The target is a bacterial cyclic nucleotide-binding domain-containing protein.

Target sequence: MEELSHQLLRTYPLRQPELDLFLSYWKSTNYEKGRHLLREGQVSNYLYFVGSGSVRIYYLKEDKEITEWLTLDNSFFFSIRSFFNRTPSNLSIHLLEPSCIYQLHHDDLMQLCDQYHEIEKLFRRMVTTSLVLSQIRMESIQFETAQQRYHRLLEQSPDILKRVPLSYIASFLGITQETLSRVRNSR

Starting minibinder sequence: GEEELERLYRELGFDFFGHQIMRFLREKVENDDIDENSPLFKFLKRFFGKRLDDIIDFLEKKKNS

Predicted starting complex, target first:
């Protein structure tokens, strides 16, 4: 809970009563390696936070798994389209190591945002700043090389090579494992 | 600076939200399939207001260029 509390306060400085209330709706579970939190075809009912662990988010394209996202400790994630539209998810969420996962139910998040302006401000800030950064990035970095994407990934997640299988990293970067090996050695 | 802000938001751990939202919007613009009545679109409109319209206009310009 301390990791979640820390990240929430860094996002928006909730006063202690609102922070305690918000935290009271989150439930933590320790999962074993290999667990799926969400499978394609299920409706996504939770906003997740990983305190410690590694998370792979993927979809199927032409019967192949495509890694859409990889994230490690202290990150928020969910299947946003499914979560808000209440439709089956095209994404699966997969734990690559033993993980401490916090989850917040969709209905609770919506109710809290409706009832508590400061909680809505926190969630709004998470979403709006993330979208602005994604827009700026799309406008500024159109033609990144595999090497550039790899180095950014290492800056974001220094331990990723020790914790995530190379095949998933290569899939996330959109390259083969052979190409990933060459990119690792060019630096 | 912009790089420092980007680093901060990566450290806060929610950069995947924006990724998914931009992907959603681009797909809907590319397919001429924006449904303003969908709960996700209503949520985005509530939080972004006119800025959402600006993002959609930007994506429409990229589609047509």
């Amino acid at each position: 809970m301390e990791e979640l509390s820390h990240q929430l306060l860094r996002t928006y400085p909730l006063r202690q009563p609102e922070l305690d209330l918000f935290l009271s709706y989150w439930k933590s579970t320790n999962y074993e390696k290999g667990r799926h939190l969400l499978r394609e075809g299920q409706v996504s009912n939770y906003l997740y936070f990983v305190g410690s662990g590694s998370v792979r988010i993927y979809y199927l394209k032409e019967d192949k798994e495509i890694t859409e996202w990889l994230t490690l400790d202290n990150s928020f994630f969910f299947s946003i389209r499914s979560f808000f539209n209440r439709t089956p998810s095209n994404l699966s969420i997969h734990l690559l190591e033993p993980s401490c996962i916090y989850q917040l139910h969709h209905d609770d998040l919506m109710q809290l945002c409706d009832q508590y302006h400061e909680i809505e401000k926190l969630f709004r800030r998470m979403v709006t700043t993330s979208l602005v950064l994604s827009q700026i990035r799309m406008e500024s970095i159109q033609f990144e090389t595999a090497q550039q994407r790899y180095h950014r990934l290492l800056e974001q997640s220094p331990d990723i090579l020790k914790r995530v299988p190379l095949s998933y990293i290569a899939s996330f970067l959109g390259i083969t494992q052979e190409t990933l090996s060459r990119v690792r050695n060019s630096r | 600076g912009e790089e420092e802000l980007e680093r901060l938001y990566r450290e806060l751990g929610f950069d995947f939200f924006g990724h998914q939202i931009m992907r959603f919007l681009r797909e809907k613009v590319e397919n001429d399939d924006i449904d303003e009545n969908s709960p996700l679109f209503k949520f985005l409109k509530r939080f972004f207001g006119k800025r959402l319209d600006d993002i959609i206009d930007f994506l429409e310009k990229k589609k047509n260029s």

All structures and binding outcomes described here come from computation, and none has been measured.

## Mutant 1: Gly18→Lys

The substitution Gly18→Lys is predicted to weaken binding. In the binder's second helix, the Gly18 backbone hydrogen-bonds to target Ser130. Lysine rests against that serine instead, and the backbone bond from nearby binder Phe14 to Ser130 also disappears. A long side chain may disturb the close approach of the helix in this setting, and the starting design is retained.

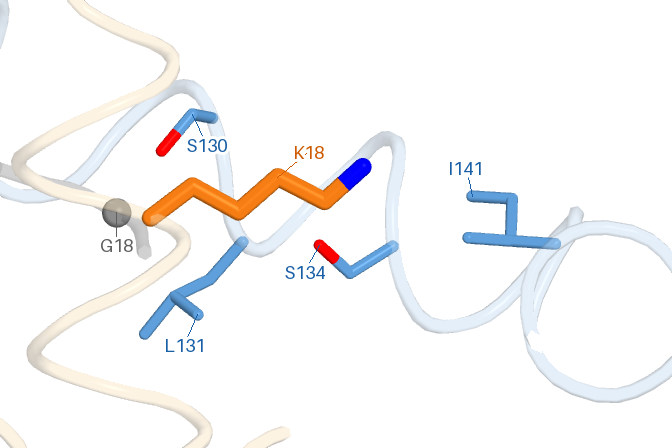
Gly18→Lys near target Ser130, Leu131 and Ser134, with the old residue in gray, the new in orange and the target's residues in blue. Throughout, dashed lines are the polar contacts of just the one model drawn; only those that persist from model to model count as bonds in the text.

## Mutant 2: Phe24→Tyr

Phe24→Tyr is expected to enhance affinity. Both rings, farther along the second helix, lie against target Arg81. The added hydroxyl may suit the polar surroundings of an arginine, but no new contact appears to explain the gain. This mutant becomes the best design so far.

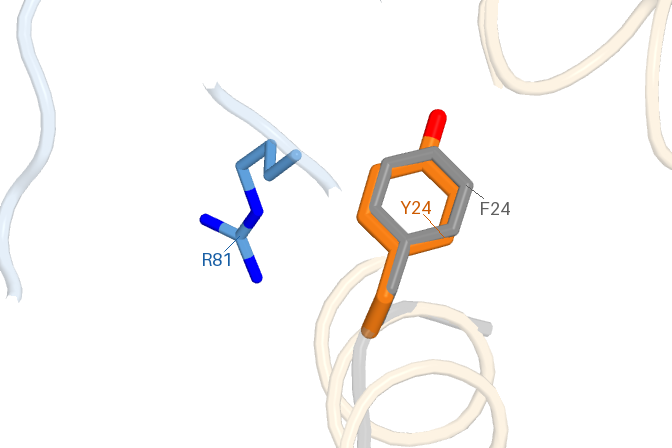
Phe24→Tyr beside target Arg81.

## Mutant 3: Tyr9→Phe, Phe43→Tyr, Arg51→Phe

Together, Tyr9→Phe, Phe43→Tyr and Arg51→Phe are disfavored by the calculation. Phe9, in the first helix, still meets target Thr129 and Leu133. Tyr43, in the third, keeps target Phe84 and Phe123 but loses Val127. In the fourth helix, phenylalanine cannot make the hydrogen bond that Arg51 donated to target Gln135. Either loss could contribute, and none of the substitutions is kept.

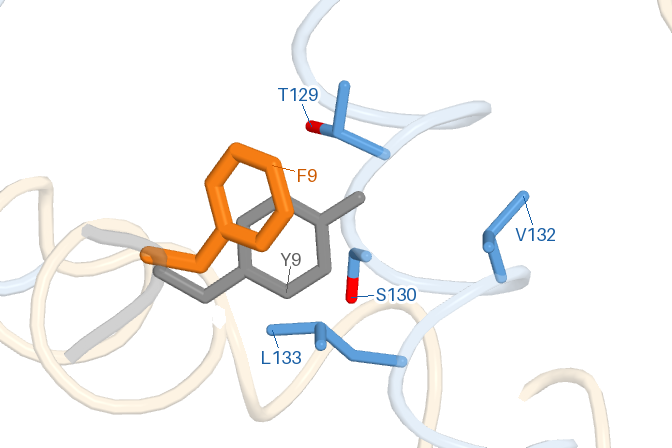
Tyr9→Phe among target Thr129, Ser130, Val132 and Leu133.

## Mutant 4: Leu12→Phe

Leu12→Phe is predicted to be neutral. At the end of the first helix, Leu12 touches target Arg10 and makes a backbone hydrogen bond to target Gln7. Phenylalanine keeps the arginine contact and reaches target Thr11, but the hydrogen bond is lost. These changes may offset each other, and leucine stays.

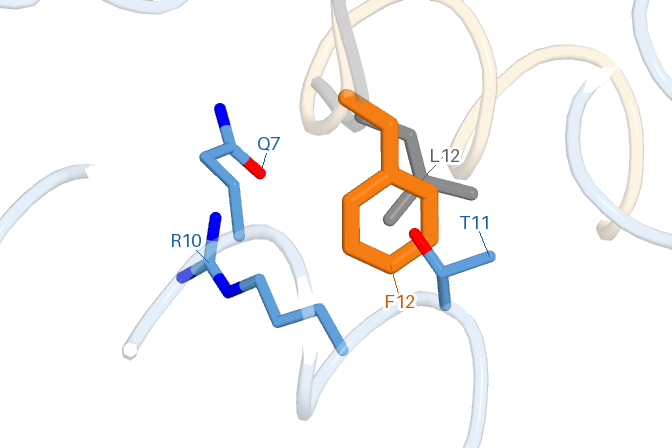
Leu12→Phe near target Gln7, Arg10 and Thr11.

## Mutant 5: Asp15→Ile, Phe17→Lys, Tyr24→Leu

Combining Asp15→Ile, Phe17→Lys and Tyr24→Leu gives a large predicted loss. The mutant cannot be placed reliably on the target, so its contacts are unknown. Previously, Asp15 lay against target Trp69, Tyr24 against target Arg81, and Phe17 in a hydrophobic pocket formed by target Leu47, Phe76, Phe78, Met126 and Val127. Burying a charge in that pocket would probably be costly, although lysine is not tested alone. The mutant is discarded.

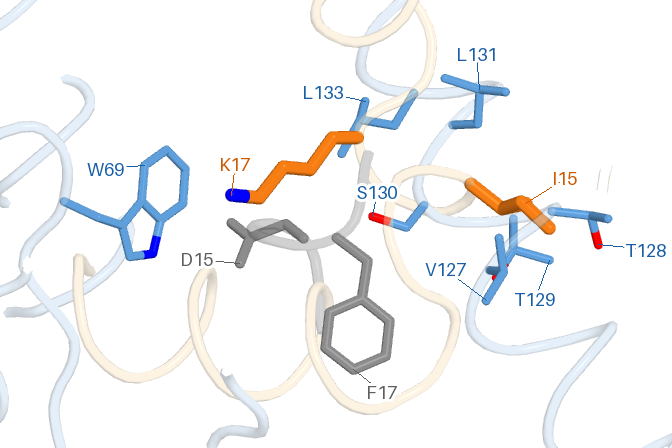
Phe17→Lys and Asp15→Ile, overlaid on the earlier design's pose, with target Trp69, Val127, Ser130 and Leu131.

## Mutant 6: Glu6→Lys, Phe17→Thr, Phe43→Ile

With Glu6→Lys, Phe17→Thr and Phe43→Ile, predicted affinity is essentially unchanged. Lys6 gives up the glutamate's salt bridge to target Arg137 and finds no lasting partner. Thr17 reaches only Phe78 and Val127 in the target pocket, while Ile43 retains only target Phe84. Binder Leu12 gains a contact with target Thr129, but the contacts do not explain why so much can be shed without penalty. The best design so far is unchanged.

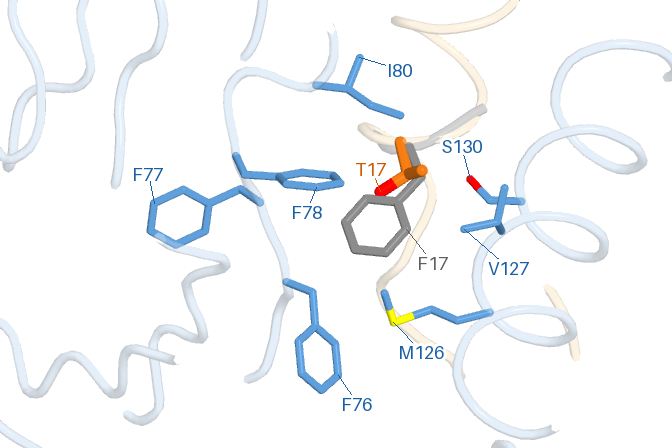
Phe17→Thr among target Phe76, Phe78, Met126 and Val127.

## Mutant 7: Asp15→Glu, Phe16→Gly, Phe47→Leu

The set Asp15→Glu, Phe16→Gly and Phe47→Leu is expected to reduce affinity. Glu15 meets target Phe76 in place of Trp69 and Ser130. Gly16 only grazes Trp69, where phenylalanine also covered target Ile57, Glu68 and Phe77. In the third helix, Leu47 keeps target Arg124 but loses Glu120, Phe123 and Val127. Reduced packing there and glycine's poor helix propensity are both plausible causes, and the set is dropped.

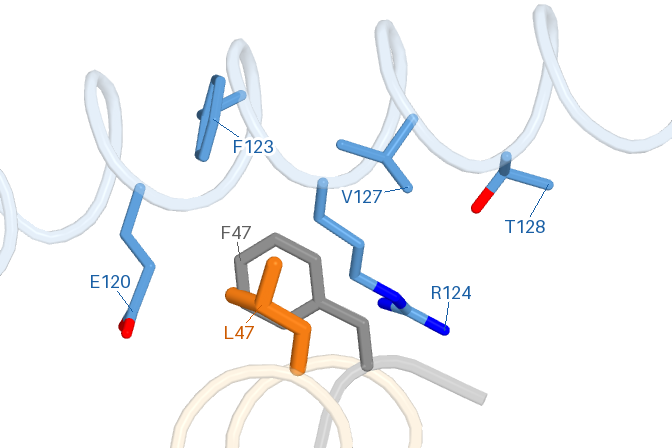
Phe47→Leu facing target Glu120, Phe123, Arg124 and Val127.

## Mutant 8: Phe16→Asn

Phe16→Asn is predicted to strengthen binding greatly. Near the start of the second helix, asparagine keeps the contact with target Trp69 while releasing Ile57, Glu68 and Phe77. The preceding helix forms new backbone hydrogen bonds, from binder Glu11 to target Ser75 and from binder Leu12 to target Phe76, in place of those to target Gln7.

Removing the ring may let the binder settle against this target strand. Size may not be the whole explanation, since glycine was part of a disfavored mutant, and asparagine's polar amide could also suit the site. This is now the best design so far.

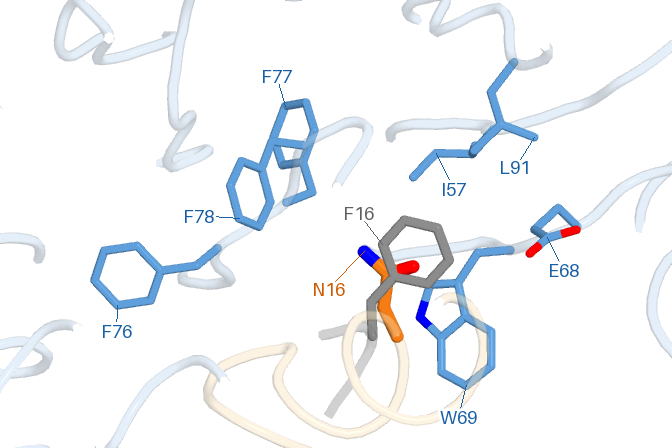
Phe16→Asn near target Ile57, Glu68, Trp69 and Phe77.

## Mutant 9: Tyr9→Ala, Gly18→Lys, Ser38→Glu

The calculation favors the combination of Tyr9→Ala, Gly18→Lys and Ser38→Glu. Ala9 relinquishes the tyrosine's contacts with target Thr129 and Leu133, and binder Leu5 now meets Leu133. Lys18 trades the glycine's backbone bond for packing against target Ser130 and Leu131, while binder Asp15 gains a hydrogen bond to Ser130. Loop residue 38 only brushes target Asn85 in either form.

Gly18→Lys alone was disfavored in the starting design, so either its effect depends on its neighbors or the other substitutions outweigh it. All three are carried forward in the best design so far.

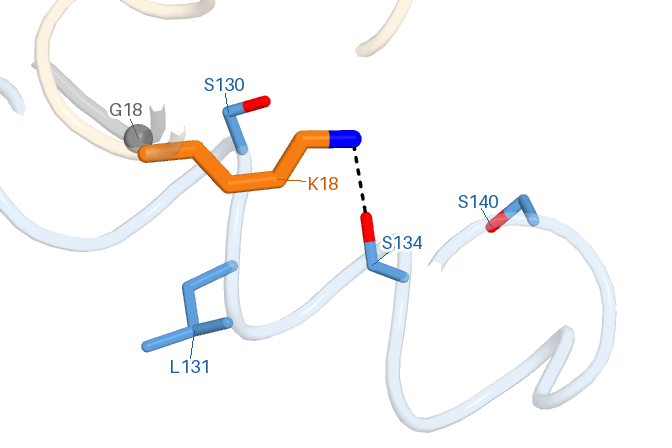
Gly18→Lys beside target Ser130, Leu131 and Ser134.

## Mutant 10: Asp15→Val

Asp15→Val has no appreciable effect on predicted binding. Valine preserves the contact with target Trp69 but cannot replace the aspartate's hydrogen bond to target Ser130. A new bond from binder Asn16 to target Glu68 may compensate. The position does not seem to require a charge, though Asp15 is retained.

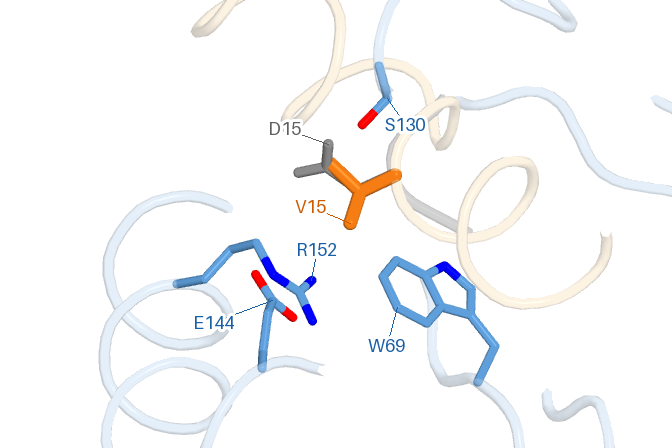
Asp15→Val with target Trp69, Ser130 and Arg152.

## Mutant 11: Arg10→Ala, Asp15→Leu, Phe17→Tyr

Introducing Arg10→Ala, Asp15→Leu and Phe17→Tyr into the binder is predicted to be strongly deleterious. Ala10 keeps a backbone bond to target Gln156 but leaves target Arg152. Leu15 touches Trp69 and Arg152 of the target and loses the bond to Ser130. Tyr17 keeps the ring's contacts with target Phe76, Phe77, Phe78, Ile80 and Met126, adding a hydrogen bond to the Phe76 backbone.

That bond may not repay the burial of a hydroxyl, but the contacts do not account for so large a loss or single out a substitution. None is adopted.

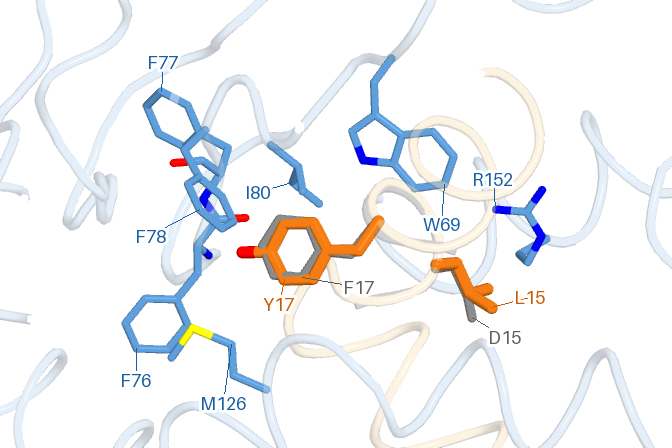
Phe17→Tyr and Asp15→Leu with target Trp69, Phe76, Phe78, Met126 and Arg152.

## Mutant 12: His19→Met

For His19→Met, the predicted effect is neutral. Histidine lies against target Glu68 and Trp69 and hydrogen-bonds to the glutamate, whereas methionine keeps only Trp69. Binder Asn16 takes up a bond to Glu68, which may cover the loss. His19 remains in place.

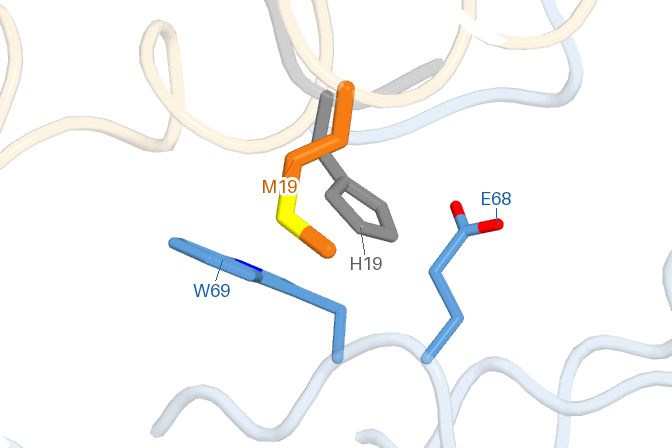
His19→Met beside target Glu68 and Trp69.

## Mutant 13: Phe17→Val

Phe17→Val is expected to reduce affinity. Valine keeps target Phe78 and gains Val127, but no longer reaches Phe76, Phe77, Ile80 or Met126. The binder's Asp15 also loses its bond to target Ser130. The smaller side chain probably underfills the pocket in this design. Threonine was tolerated in mutant 6, with different accompanying residues, so the need for a ring appears to depend on context. Phe17 is kept.

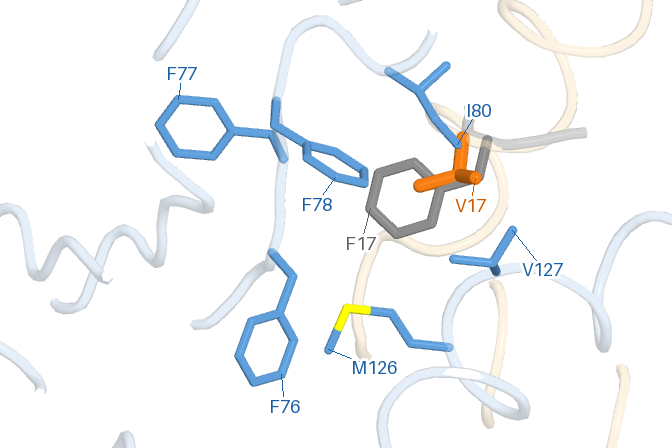
Phe17→Val among target Phe76, Phe77, Phe78, Ile80, Met126 and Val127.

## Mutant 14: Arg23→Gln

The calculation neither favors nor disfavors Arg23→Gln. Arginine, on the second helix, rests on target Tyr59 and forms a salt bridge with target Glu68. Glutamine makes only glancing contact with Glu68 and Arg81 of the target. Binder Asn16 again bonds to Glu68, perhaps making the salt bridge dispensable. The substitution is not carried forward.

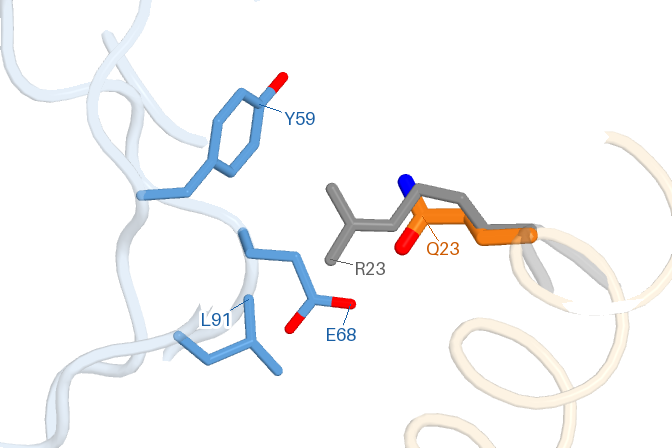
Arg23→Gln near target Tyr59, Glu68 and Leu91.

## Mutant 15: Leu12→Phe, Ile21→Leu, Arg23→Lys

A large predicted loss follows from Leu12→Phe, Ile21→Leu and Arg23→Lys together. Phe12 loses the leucine's packing and backbone bond with target Phe76, meeting target Thr129 and bonding to Gln7 instead. Binder Glu11 also loses its bond to target Ser75, although binder Gly13 now bonds to Phe76. Leu21 adds target Leu131 to its contact with Ile80, and Lys23 keeps the salt bridge to target Glu68 but leaves Tyr59.

The ring at position 12, neutral in mutant 4, may fit poorly with the strand contacts that arose with Asn16. The other substitutions could also be responsible, and all three are set aside.

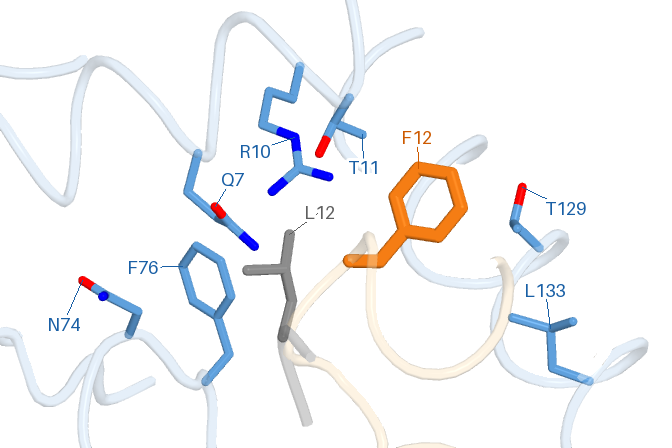
Leu12→Phe with target Gln7, Arg10, Phe76 and Thr129.

## Mutant 16: His19→Asn

His19→Asn leaves predicted affinity about the same. The shorter side chain scarcely reaches target Glu68 and Trp69, and the histidine's hydrogen bond is lost. As with methionine, binder Asn16 bonds to Glu68, suggesting that neighboring residues can stand in for one another here. Histidine is retained.

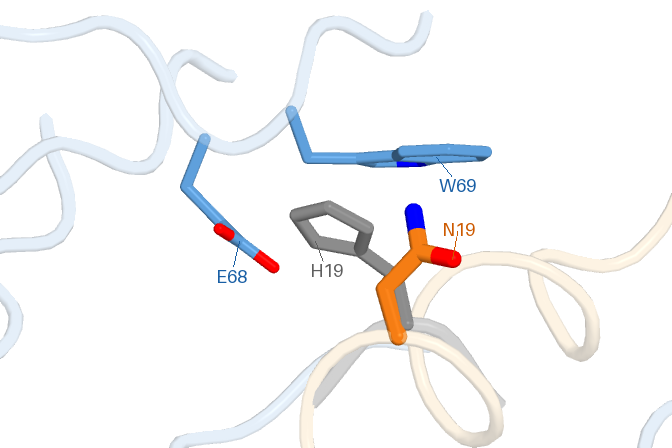
His19→Asn beside target Glu68 and Trp69.

## Mutant 17: Glu6→Leu

Glu6→Leu yields neither a predicted gain nor a predicted loss. In the first helix, leucine keeps the contact with target Leu133 and replaces the salt bridge to target Arg137 with nonpolar packing. The charge pair seems to contribute little, consistent with the tolerance of lysine in mutant 6. Glu6 stays.

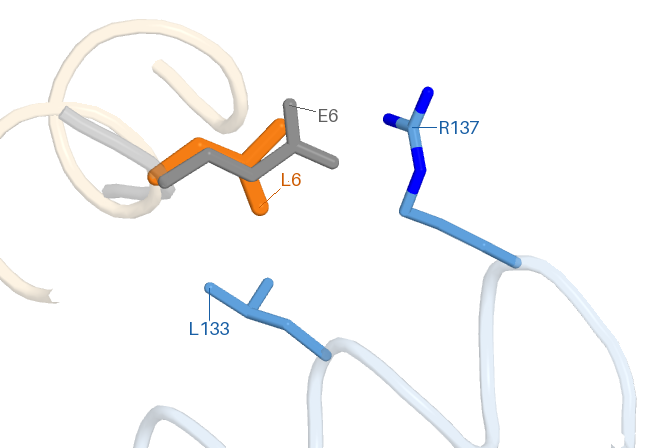
Glu6→Leu beside target Leu133 and Arg137.

## What the target wants from a binder

The best design overall is mutant 9, which carries Tyr9→Ala, Phe16→Asn, Gly18→Lys, Phe24→Tyr and Ser38→Glu. Its interface is modelled with confidence, and it is predicted to bind much more strongly than the starting design.

Final sequence: GEEELERLARELGFDNFKHQIMRYLREKVENDDIDENEPLFKFLKRFFGKRLDDIIDFLEKKKNS

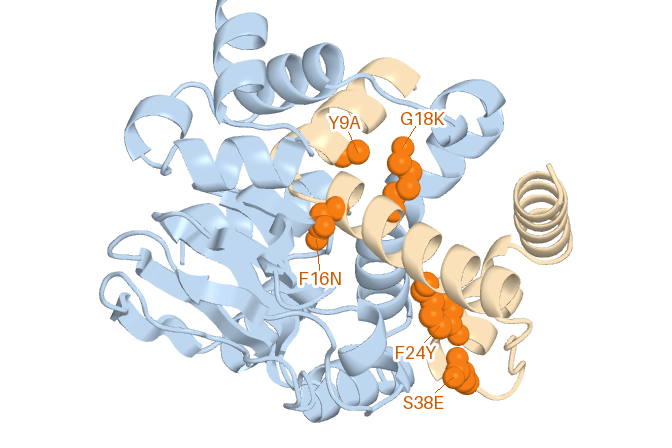
The final complex, with the target in pale blue, the binder in pale orange and side chains that differ from the start as orange spheres.

The predictions favor a binder whose second helix places phenylalanine at position 17, in the pocket lined by target Phe76, Phe77, Phe78, Ile80 and Met126. Next to it, they strongly prefer the small, polar Asn16 to phenylalanine, with binder Glu11 and Leu12 making backbone bonds to target Ser75 and Phe76. Tyrosine is preferred to phenylalanine at position 24, against target Arg81. Ala9, Lys18 and Glu38 are supported only as a group.

The modelled interface also rests on binder Gln20, which bonds to the backbone of target Phe78 and Ile80, and on the hydrophobic Leu40, Phe43, Phe47 and Phe48, which cover target Phe84 and the helix from Arg124 to Val132. None of these is varied alone, so their individual requirements remain uncertain. Binder positions 6, 15, 19 and 23 are permissive, each giving up a salt bridge or hydrogen bond without predicted cost.

The calculations argue against valine at position 17 and, less directly, against lysine or tyrosine there, leucine at position 47, and phenylalanine at position 12 once Asn16 is present. They favor filling the hydrophobic pocket while keeping bulk away from the adjacent strand, so that the binder's backbone can approach it.